Side-chain requirements of a minibinder directed at a phage tail protein

The site on this phage tail protein mixes two kinds of chemistry. Its helices display leucine and phenylalanine side chains among charged and polar ones, next to a loop containing prolines. A binder has to cover the nonpolar surface while leaving the neighbouring charges either paired or in water.

The target sequence is: MENTETAAQVALLDGNITDAQLKRWKYQYKRVVKLSVEDDDGTTLFAYFRKPTIDIRSAVLQASKMDEFKALEVLFKNCYLGGDTDIEDDDDLRLNITTSFSDFIQPKPVKIEVL

The starting design, a helical minibinder of 70 residues, is: SLKEMAEELQKETLELLEQYKQYFTPEDYEFLKNLINDIHDNGKGDEYTLQRGSIVKAIIVVLVPLAQMQ

Predicted complex (target, then binder):
Amino acid sequence: MENTETAAQVALLDGNITDAQLKRWKYQYKRVVKLSVEDDDGTTLFAYFRKPTIDIRSAVLQASKMDEFKALEVLFKNCYLGGDTDIEDDDDLRLNITTSFSDFIQPKPVKIEVL
Amino acid sequence: SLKEMAEELQKETLELLEQYKQYFTPEDYEFLKNLINDIHDNGKGDEYTLQRGSIVKAIIVVLVPLAQMQ
Repeated sequence: MENTETAAQVALLDGNITDAQLKRWKYQYKRVVKLSVEDDDGTTLFAYFRKPTIDIRSAVLQASKMDEFKALEVLFKNCYLGGDTDIEDDDDLRLNITTSFSDFIQPKPVKIEVL
Repeated sequence: SLKEMAEELQKETLELLEQYKQYFTPEDYEFLKNLINDIHDNGKGDEYTLQRGSIVKAIIVVLVPLAQMQ
């Protein structure tokens, strides 16, 4: 039995990231969101995203002119920060969580009052 | 059924695009409208049609805040 206790001394958050990594993302991007998806075994996997910038959204539109799967890939590659690597490596999980990420960034209604 | 789900998804996606029509250039609006209809009208109403439709809806949701920011 090999002793790997040194690596285990660092507490890991959801998605096997460290608290230090999460703090760096929050500092760099100001707003970070955590999303989860379940695989076929019922295991909950996590991914962390930044909010798209205007430039990222423009790139998504341009990629959609090639095809819609390319557009979603652009969204993932530019907004995904890290998390469970199974999400990165599984096309279905990656597409699913990225589609769900778009639901989070839905526009909020604008209230208008005429004074 | 999958076909009924795809028809509802198409309707929902078109309604979303129409709600924010004035925030897109006419060219981008027509492109997105045609993309939605091409996927659904030429699709078999099957799981692949639903996958493509769901992705296009997600793209439009991403784009609406861009249109509002301009």

All structures and binding effects described here are computed and would have to be confirmed by experiment.

In the starting model, the binder's third helix supplies most of the interface, from Y48 against target F69 to L66 against target R57, and its second helix adds D28 and F31. Salt bridges join binder D28 to target K65 and binder R52 to target E68. Each variant is made from the best design so far and compared with it, and its mutations are carried forward only if it is a better predicted binder.

1. Three mutations, I to K at position 39, R to N at position 52 and I to N at position 59, give a much poorer predicted binder. Beforehand, binder R52 pairs with target E68 and rests on F69, binder I59 lies against target S64, E68 and A71, and binder I39 only grazes E68. The variant cannot be placed reliably, so its contacts are unknown. Removing both a charge partner and a nonpolar contact from the third helix is a plausible cause, but the effects cannot be separated.

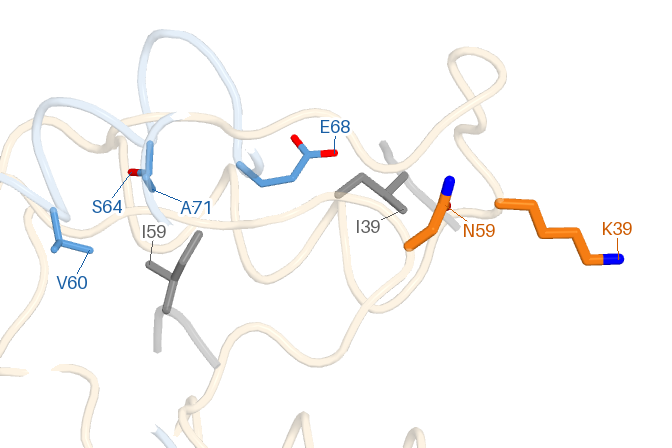
I to N at position 59 and I to K at position 39 are overlaid on the earlier pose near target V60, S64, E68 and A71, with old side chains gray, new ones orange and target residues blue. Dashes in these pictures mark polar contacts in a single prediction; the text goes by what most predictions agree on, which may be fewer bonds.

2. Changing L to F at position 32 produces a better predicted binder. The leucine, in the second helix, has no consistent contact with the target, whereas the phenylalanine lies against target L61 and S64. The larger ring probably spans a gap and covers nonpolar surface that leucine cannot reach. F32 is carried forward.

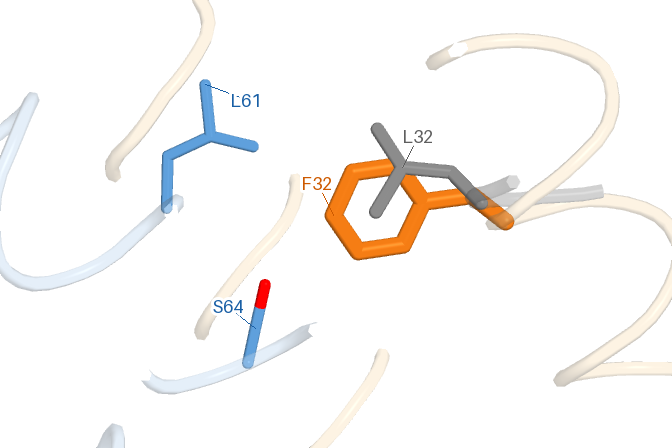
L to F at position 32 is shown with target L61 and S64.

3. With V to T at position 61, the design is a much poorer predicted binder. The valine, in the third helix, contacts target S102 and Q106, while the threonine keeps only Q106. Binder V62 gains target V60, but binder R52 leaves target F69 and binder P65 leaves target R57. Threonine swaps a methyl group for a hydroxyl, which may be costly to bury given how the helix sits in this particular design.

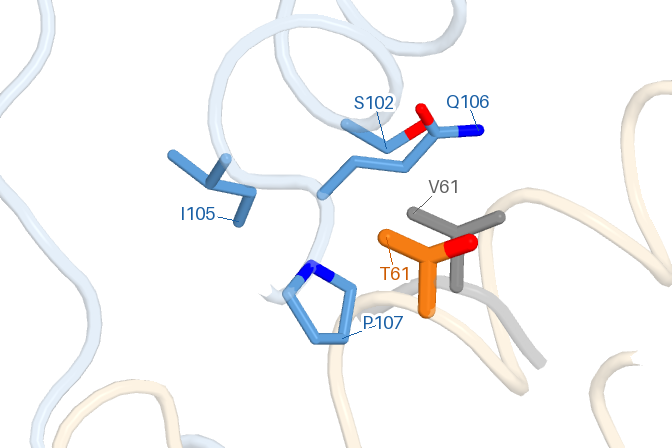
V to T at position 61 is shown with target S102, I105, Q106 and P107.

4. The variant combining L to P at position 16, D to G at position 28 and Q to F at position 68 is a far poorer predicted binder. Binder D28 normally pairs with target K65 and touches L61, while binder L16 and Q68 only brush target Q106 and P107, respectively. No dependable model of the new complex emerges. Glycine cannot form the salt bridge, and both glycine and proline tend to destabilize helices, so the fold may suffer along with the interface.

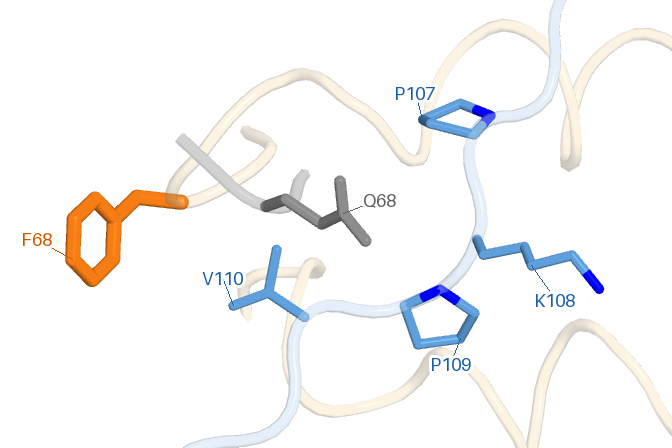
Q to F at position 68 is overlaid on the earlier pose beside target P107, K108, P109 and V110.

5. Mutating I to R at position 39, I to R at position 55 and V to L at position 62 yields a much poorer predicted binder. In the best design so far, binder I39 is peripheral, I55 contacts target E68, F69 and L72, and binder V62 sits against target L75, S102 and I105, with a backbone hydrogen bond to R57. The variant's placement is uncertain. A charge beside nonpolar residues at position 55 or crowding at position 62 could each contribute.

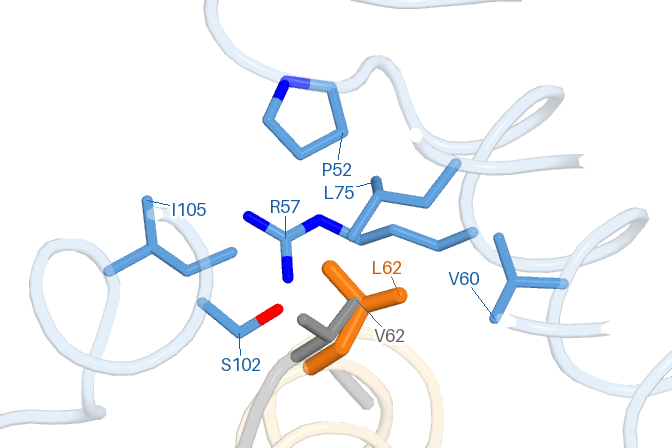
V to L at position 62 is shown among target P52, R57, V60, L75, S102 and I105.

6. The single mutation F to Q at position 31 makes a poorer predicted binder. The phenylalanine, in the second helix, covers target S64 and K65, but the glutamine reaches only K65. Binder I59 also loses target S64. A broad ring probably fits against the serine and the hydrocarbon stem of the lysine better than a flexible amide does.

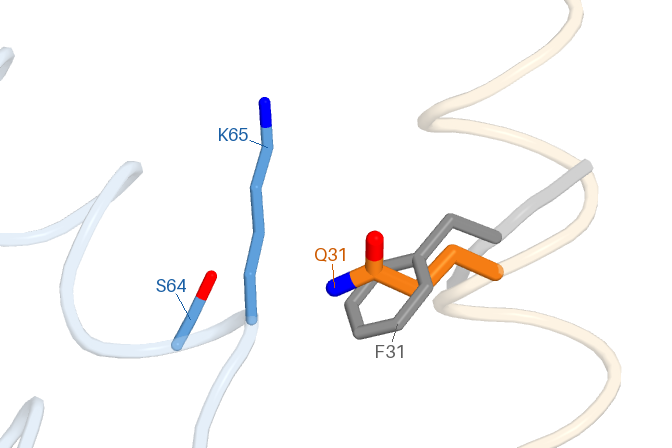
F to Q at position 31 is shown with target S64 and K65.

7. Together, L to P at position 16, Y to L at position 20 and F to N at position 32 give a far poorer predicted binder. Binder L16 and Y20, in the first helix, have only marginal contact with target Q106, while binder F32 meets target L61 and S64. None of the replacements holds a contact, and binder V62 loses target I105. Both the missing ring and a proline within a helix are likely liabilities.

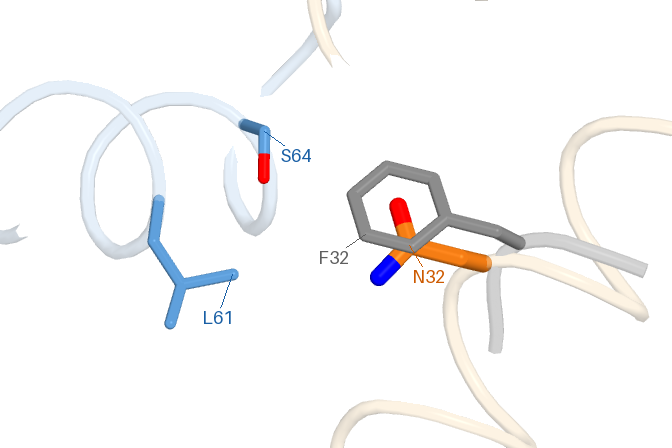
F to N at position 32 is shown with target L61 and S64.

8. On its own, F to Q at position 32 results in a much poorer predicted binder. The glutamine gives up target L61 and only skims S64. Binder F31, Y48 and A58 lose target S64, F69 and T99, respectively, although binder I59 and V62 gain contacts around target V60. Such widespread changes suggest that the ring helps to seat the whole binder.

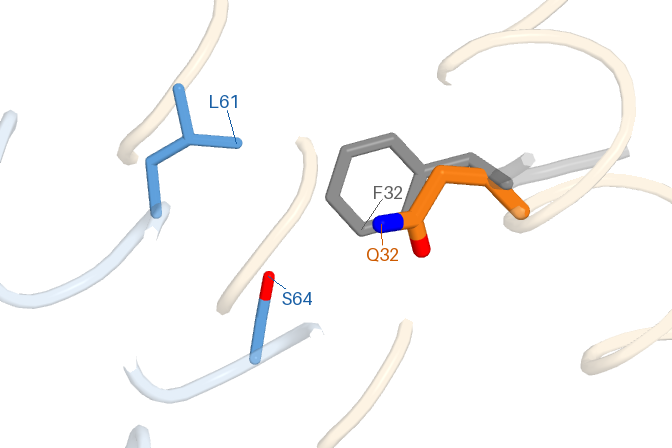
F to Q at position 32 is shown with target L61 and S64.

9. The variant with R to K at position 52 is a poorer predicted binder. Like arginine, the lysine forms a salt bridge with target E68 and rests on F69, and the only loss is between binder V62 and target I105. The local contacts do not explain the result. Arginine's flat guanidinium group may simply suit a carboxylate beside an aromatic ring better than an amine does.

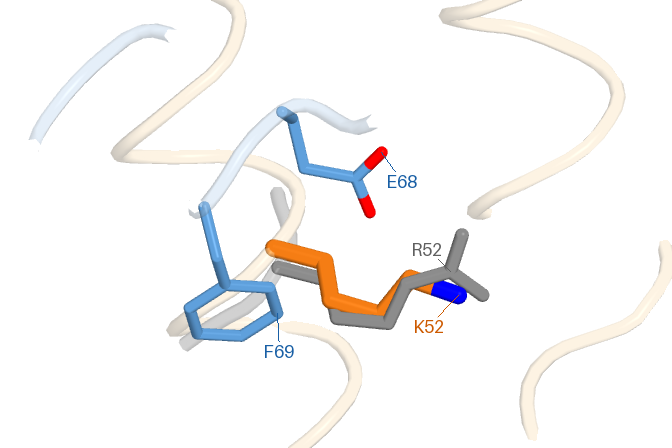
R to K at position 52 is shown with target E68 and F69.

10. After the mutation L to M at position 16, the design is about as good a predicted binder as before. The leucine scarcely reaches target Q106, and the methionine makes no lasting contact. Both are nonpolar and favor helices, which may be all that this peripheral position requires. L16 stays.

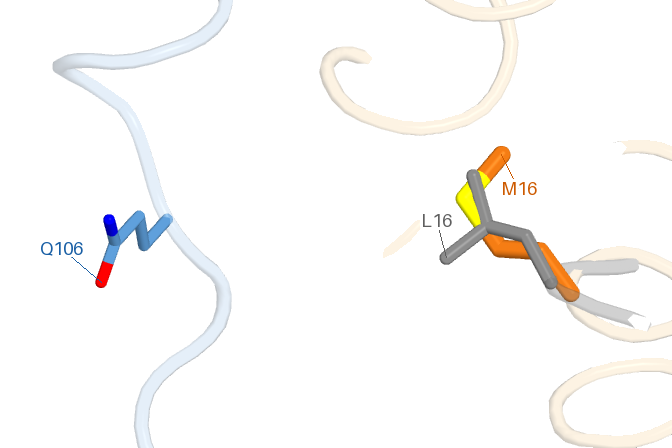
L to M at position 16 is shown with target Q106.

11. Combining D to N at position 28, F to Y at position 32 and Y to M at position 48 gives a much poorer predicted binder. Binder N28 trades the salt bridge with target K65 for a hydrogen bond, and binder Y32 hydrogen bonds to target S64, with neither retaining target L61. Binder M48 hardly reaches target F69, on which the tyrosine rests. The binder shifts, and its V62 and P65 lose contacts. The new hydrogen bonds apparently do not make up for the lost charge pairing and nonpolar contact.

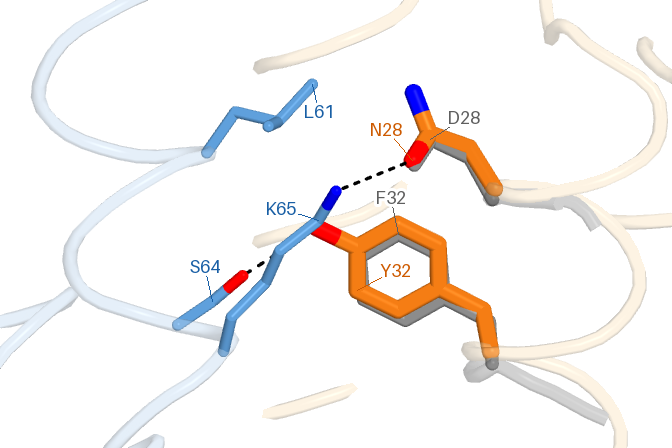
F to Y at position 32 and D to N at position 28 are shown with target L61, S64 and K65.

12. A variant carrying F to N at position 32, V to L at position 61 and L to Q at position 63 is a far poorer predicted binder. Binder N32 has no stable contact, the new leucine keeps target Q106 but not S102, and binder Q63 keeps target L61 but not R57. Binder P65 also parts from target P107. Every mutated position loses some contact, so no single mutation can be blamed.

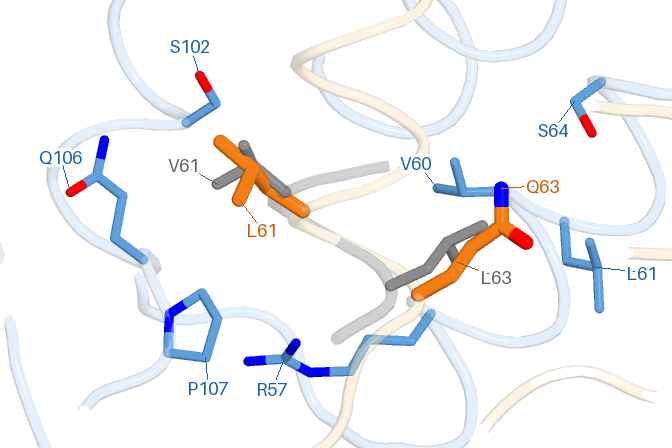
V to L at position 61 and L to Q at position 63 are shown with target R57, V60, L61, S64, S102, Q106 and P107.

13. Changing F to V at position 32 leaves a much poorer predicted binder. The valine holds neither target L61 nor S64, and binder P65 loses target P107. Taken with the leucine and glutamine results, this suggests that the position needs reach as well as nonpolar character. Valine's weak preference for helices may add to the cost.

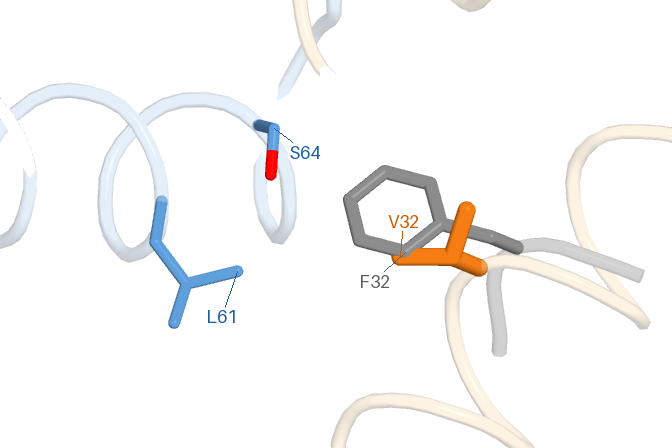
F to V at position 32 is shown with target L61 and S64.

14. The mutation P to Q at position 65 gives a better predicted binder. The proline contacts target R57 and P107, whereas the glutamine lies against target I105. Binder Y20 and V61 gain target P107, and binder Y23 gains a backbone hydrogen bond to target R57. In exchange, binder Y48, V61 and V62 lose target F69, Q106 and I105, respectively. Proline cannot donate a backbone hydrogen bond, so its removal may let the third helix settle more favorably. Q65 is carried forward with F32.

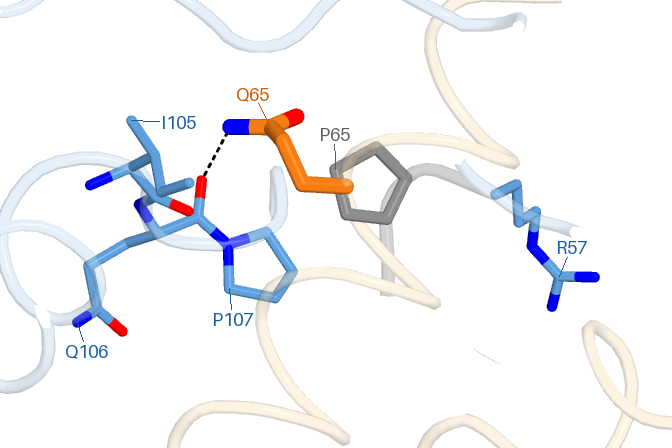
P to Q at position 65 is shown with target R57, I105, Q106 and P107.

15. With I to F at position 55, V to I at position 61 and L to Y at position 66, the variant is a poorer predicted binder. Binder F55 keeps target F69 and L72 but exchanges E68 for L95. Binder I61 moves from target P107 to I105 and Q106, and binder Y66 keeps target P52 and I56 but loses R57. Among other rearrangements, binder Y20 and Q68 lose target P107. All three side chains are larger, and together they may displace the third helix.

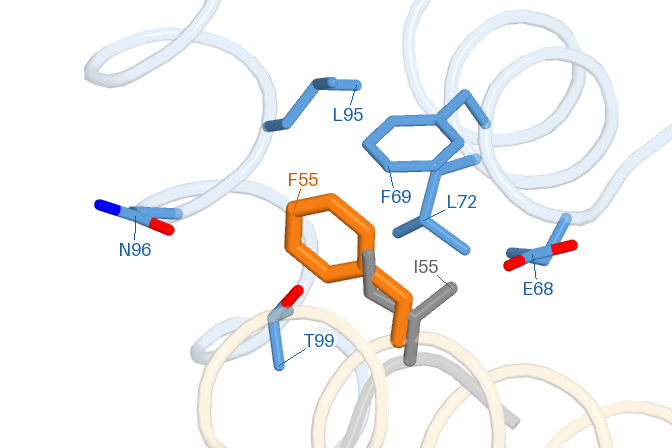
I to F at position 55 is shown with target E68, F69, L72, L95, N96 and T99.

16. Mutating Q to V at position 51, I to H at position 59 and V to M at position 64 produces a much poorer predicted binder. Before the change, binder Q51 touches target F69, binder I59 meets target S64, E68 and A71, and binder V64 rests on target P107. The new complex is too uncertain to interpret. As in variant 1, a polar residue replaces the central I59, which is suggestive, although neither variant isolates that change.

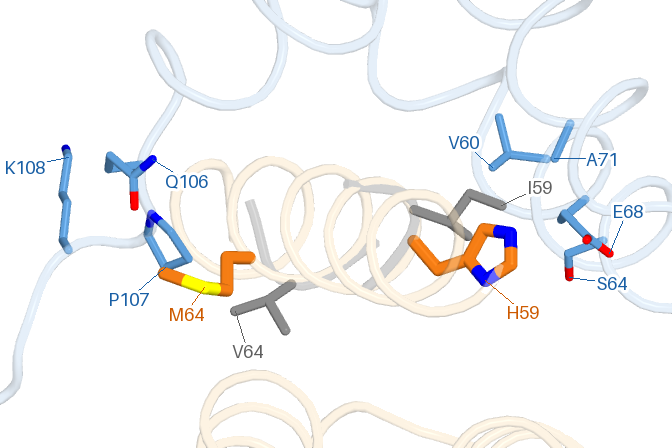
I to H at position 59 and V to M at position 64 are overlaid on the earlier pose near target V60, S64, E68, A71, Q106, P107 and K108.

17. Three mutations, I to A at position 55, V to T at position 61 and Q to A at position 65, yield a better predicted binder. Despite their size, the alanines preserve the earlier contacts, A55 with target E68, F69 and L72, and A65 with target I105. Binder T61 keeps target P107 and adds Q106, binder Y48 regains target F69, and binder R52 adds close contact with target E68. Small, helix-favoring residues may allow a snugger fit. The threonine that is harmful in variant 3 may suit these new surroundings, or its cost may be outweighed. All three mutations are carried forward.

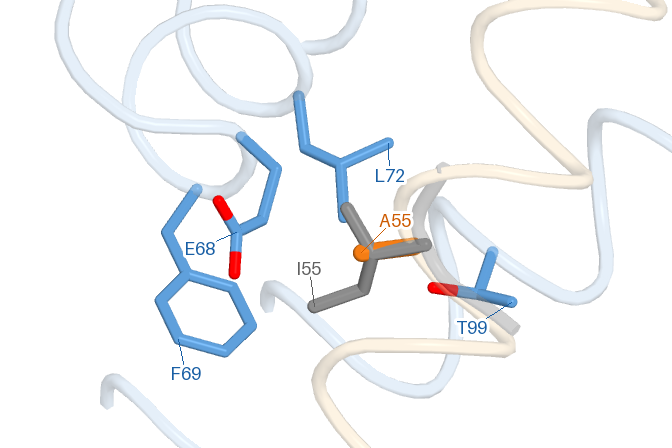
I to A at position 55 is shown with target E68, F69, L72 and T99.

18. Changing A to F at position 58 makes a poorer predicted binder. The alanine, in the third helix, touches only target T99, while the phenylalanine instead reaches target L72, L75, T98, F101 and S102. The wider contact does not account for the outcome, though a bulky ring may be hard to accommodate where the helices approach closely. A58 stays.

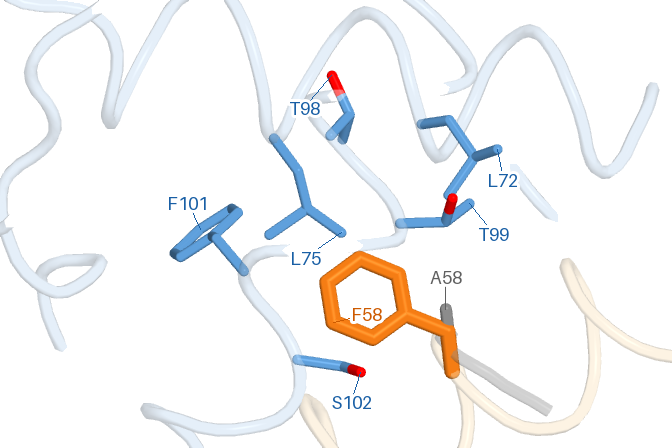
A to F at position 58 is shown with target L72, L75, T98, T99, F101 and S102.

The best design overall is variant 17, a far better predicted binder than the start, with a confidently modelled interface. It differs from the start by L to F at position 32, I to A at position 55, V to T at position 61 and P to A at position 65.

Its sequence is: SLKEMAEELQKETLELLEQYKQYFTPEDYEFFKNLINDIHDNGKGDEYTLQRGSAVKAIITVLVALAQMQ

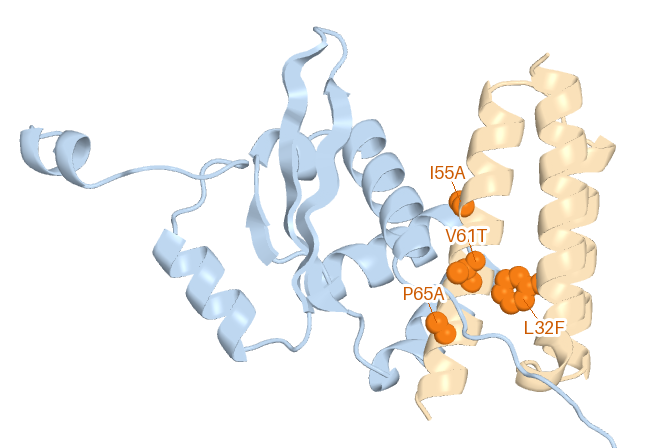
The final complex is shown with the target pale blue, the binder pale orange and the side chains that differ from the start as orange spheres.

The predictions favor a binder whose third helix presents a compact, mostly nonpolar face. Alanines at positions 55 and 58 sit opposite target L72 and T99, and aliphatic residues at positions 59, 62 and 63 cover target A71, L75, V60 and L61. Position 65 does better with glutamine or, in combination, alanine than with proline, while the choice between valine and threonine at position 61 appears to depend on its surroundings. On the second helix, phenylalanines at positions 31 and 32 cover target L61, S64 and K65, with the clearest evidence at position 32. Complementary charges flank these contacts: arginine at position 52 is preferred to lysine against target E68, and aspartate at position 28 pairs with target K65, though it is never changed alone. The predictions disfavor small or polar replacements for the two phenylalanines and a bulky ring at position 58. Less directly, from combined mutations, they also argue against polar residues at position 59, large side chains at position 55, and new prolines or glycines within the helices.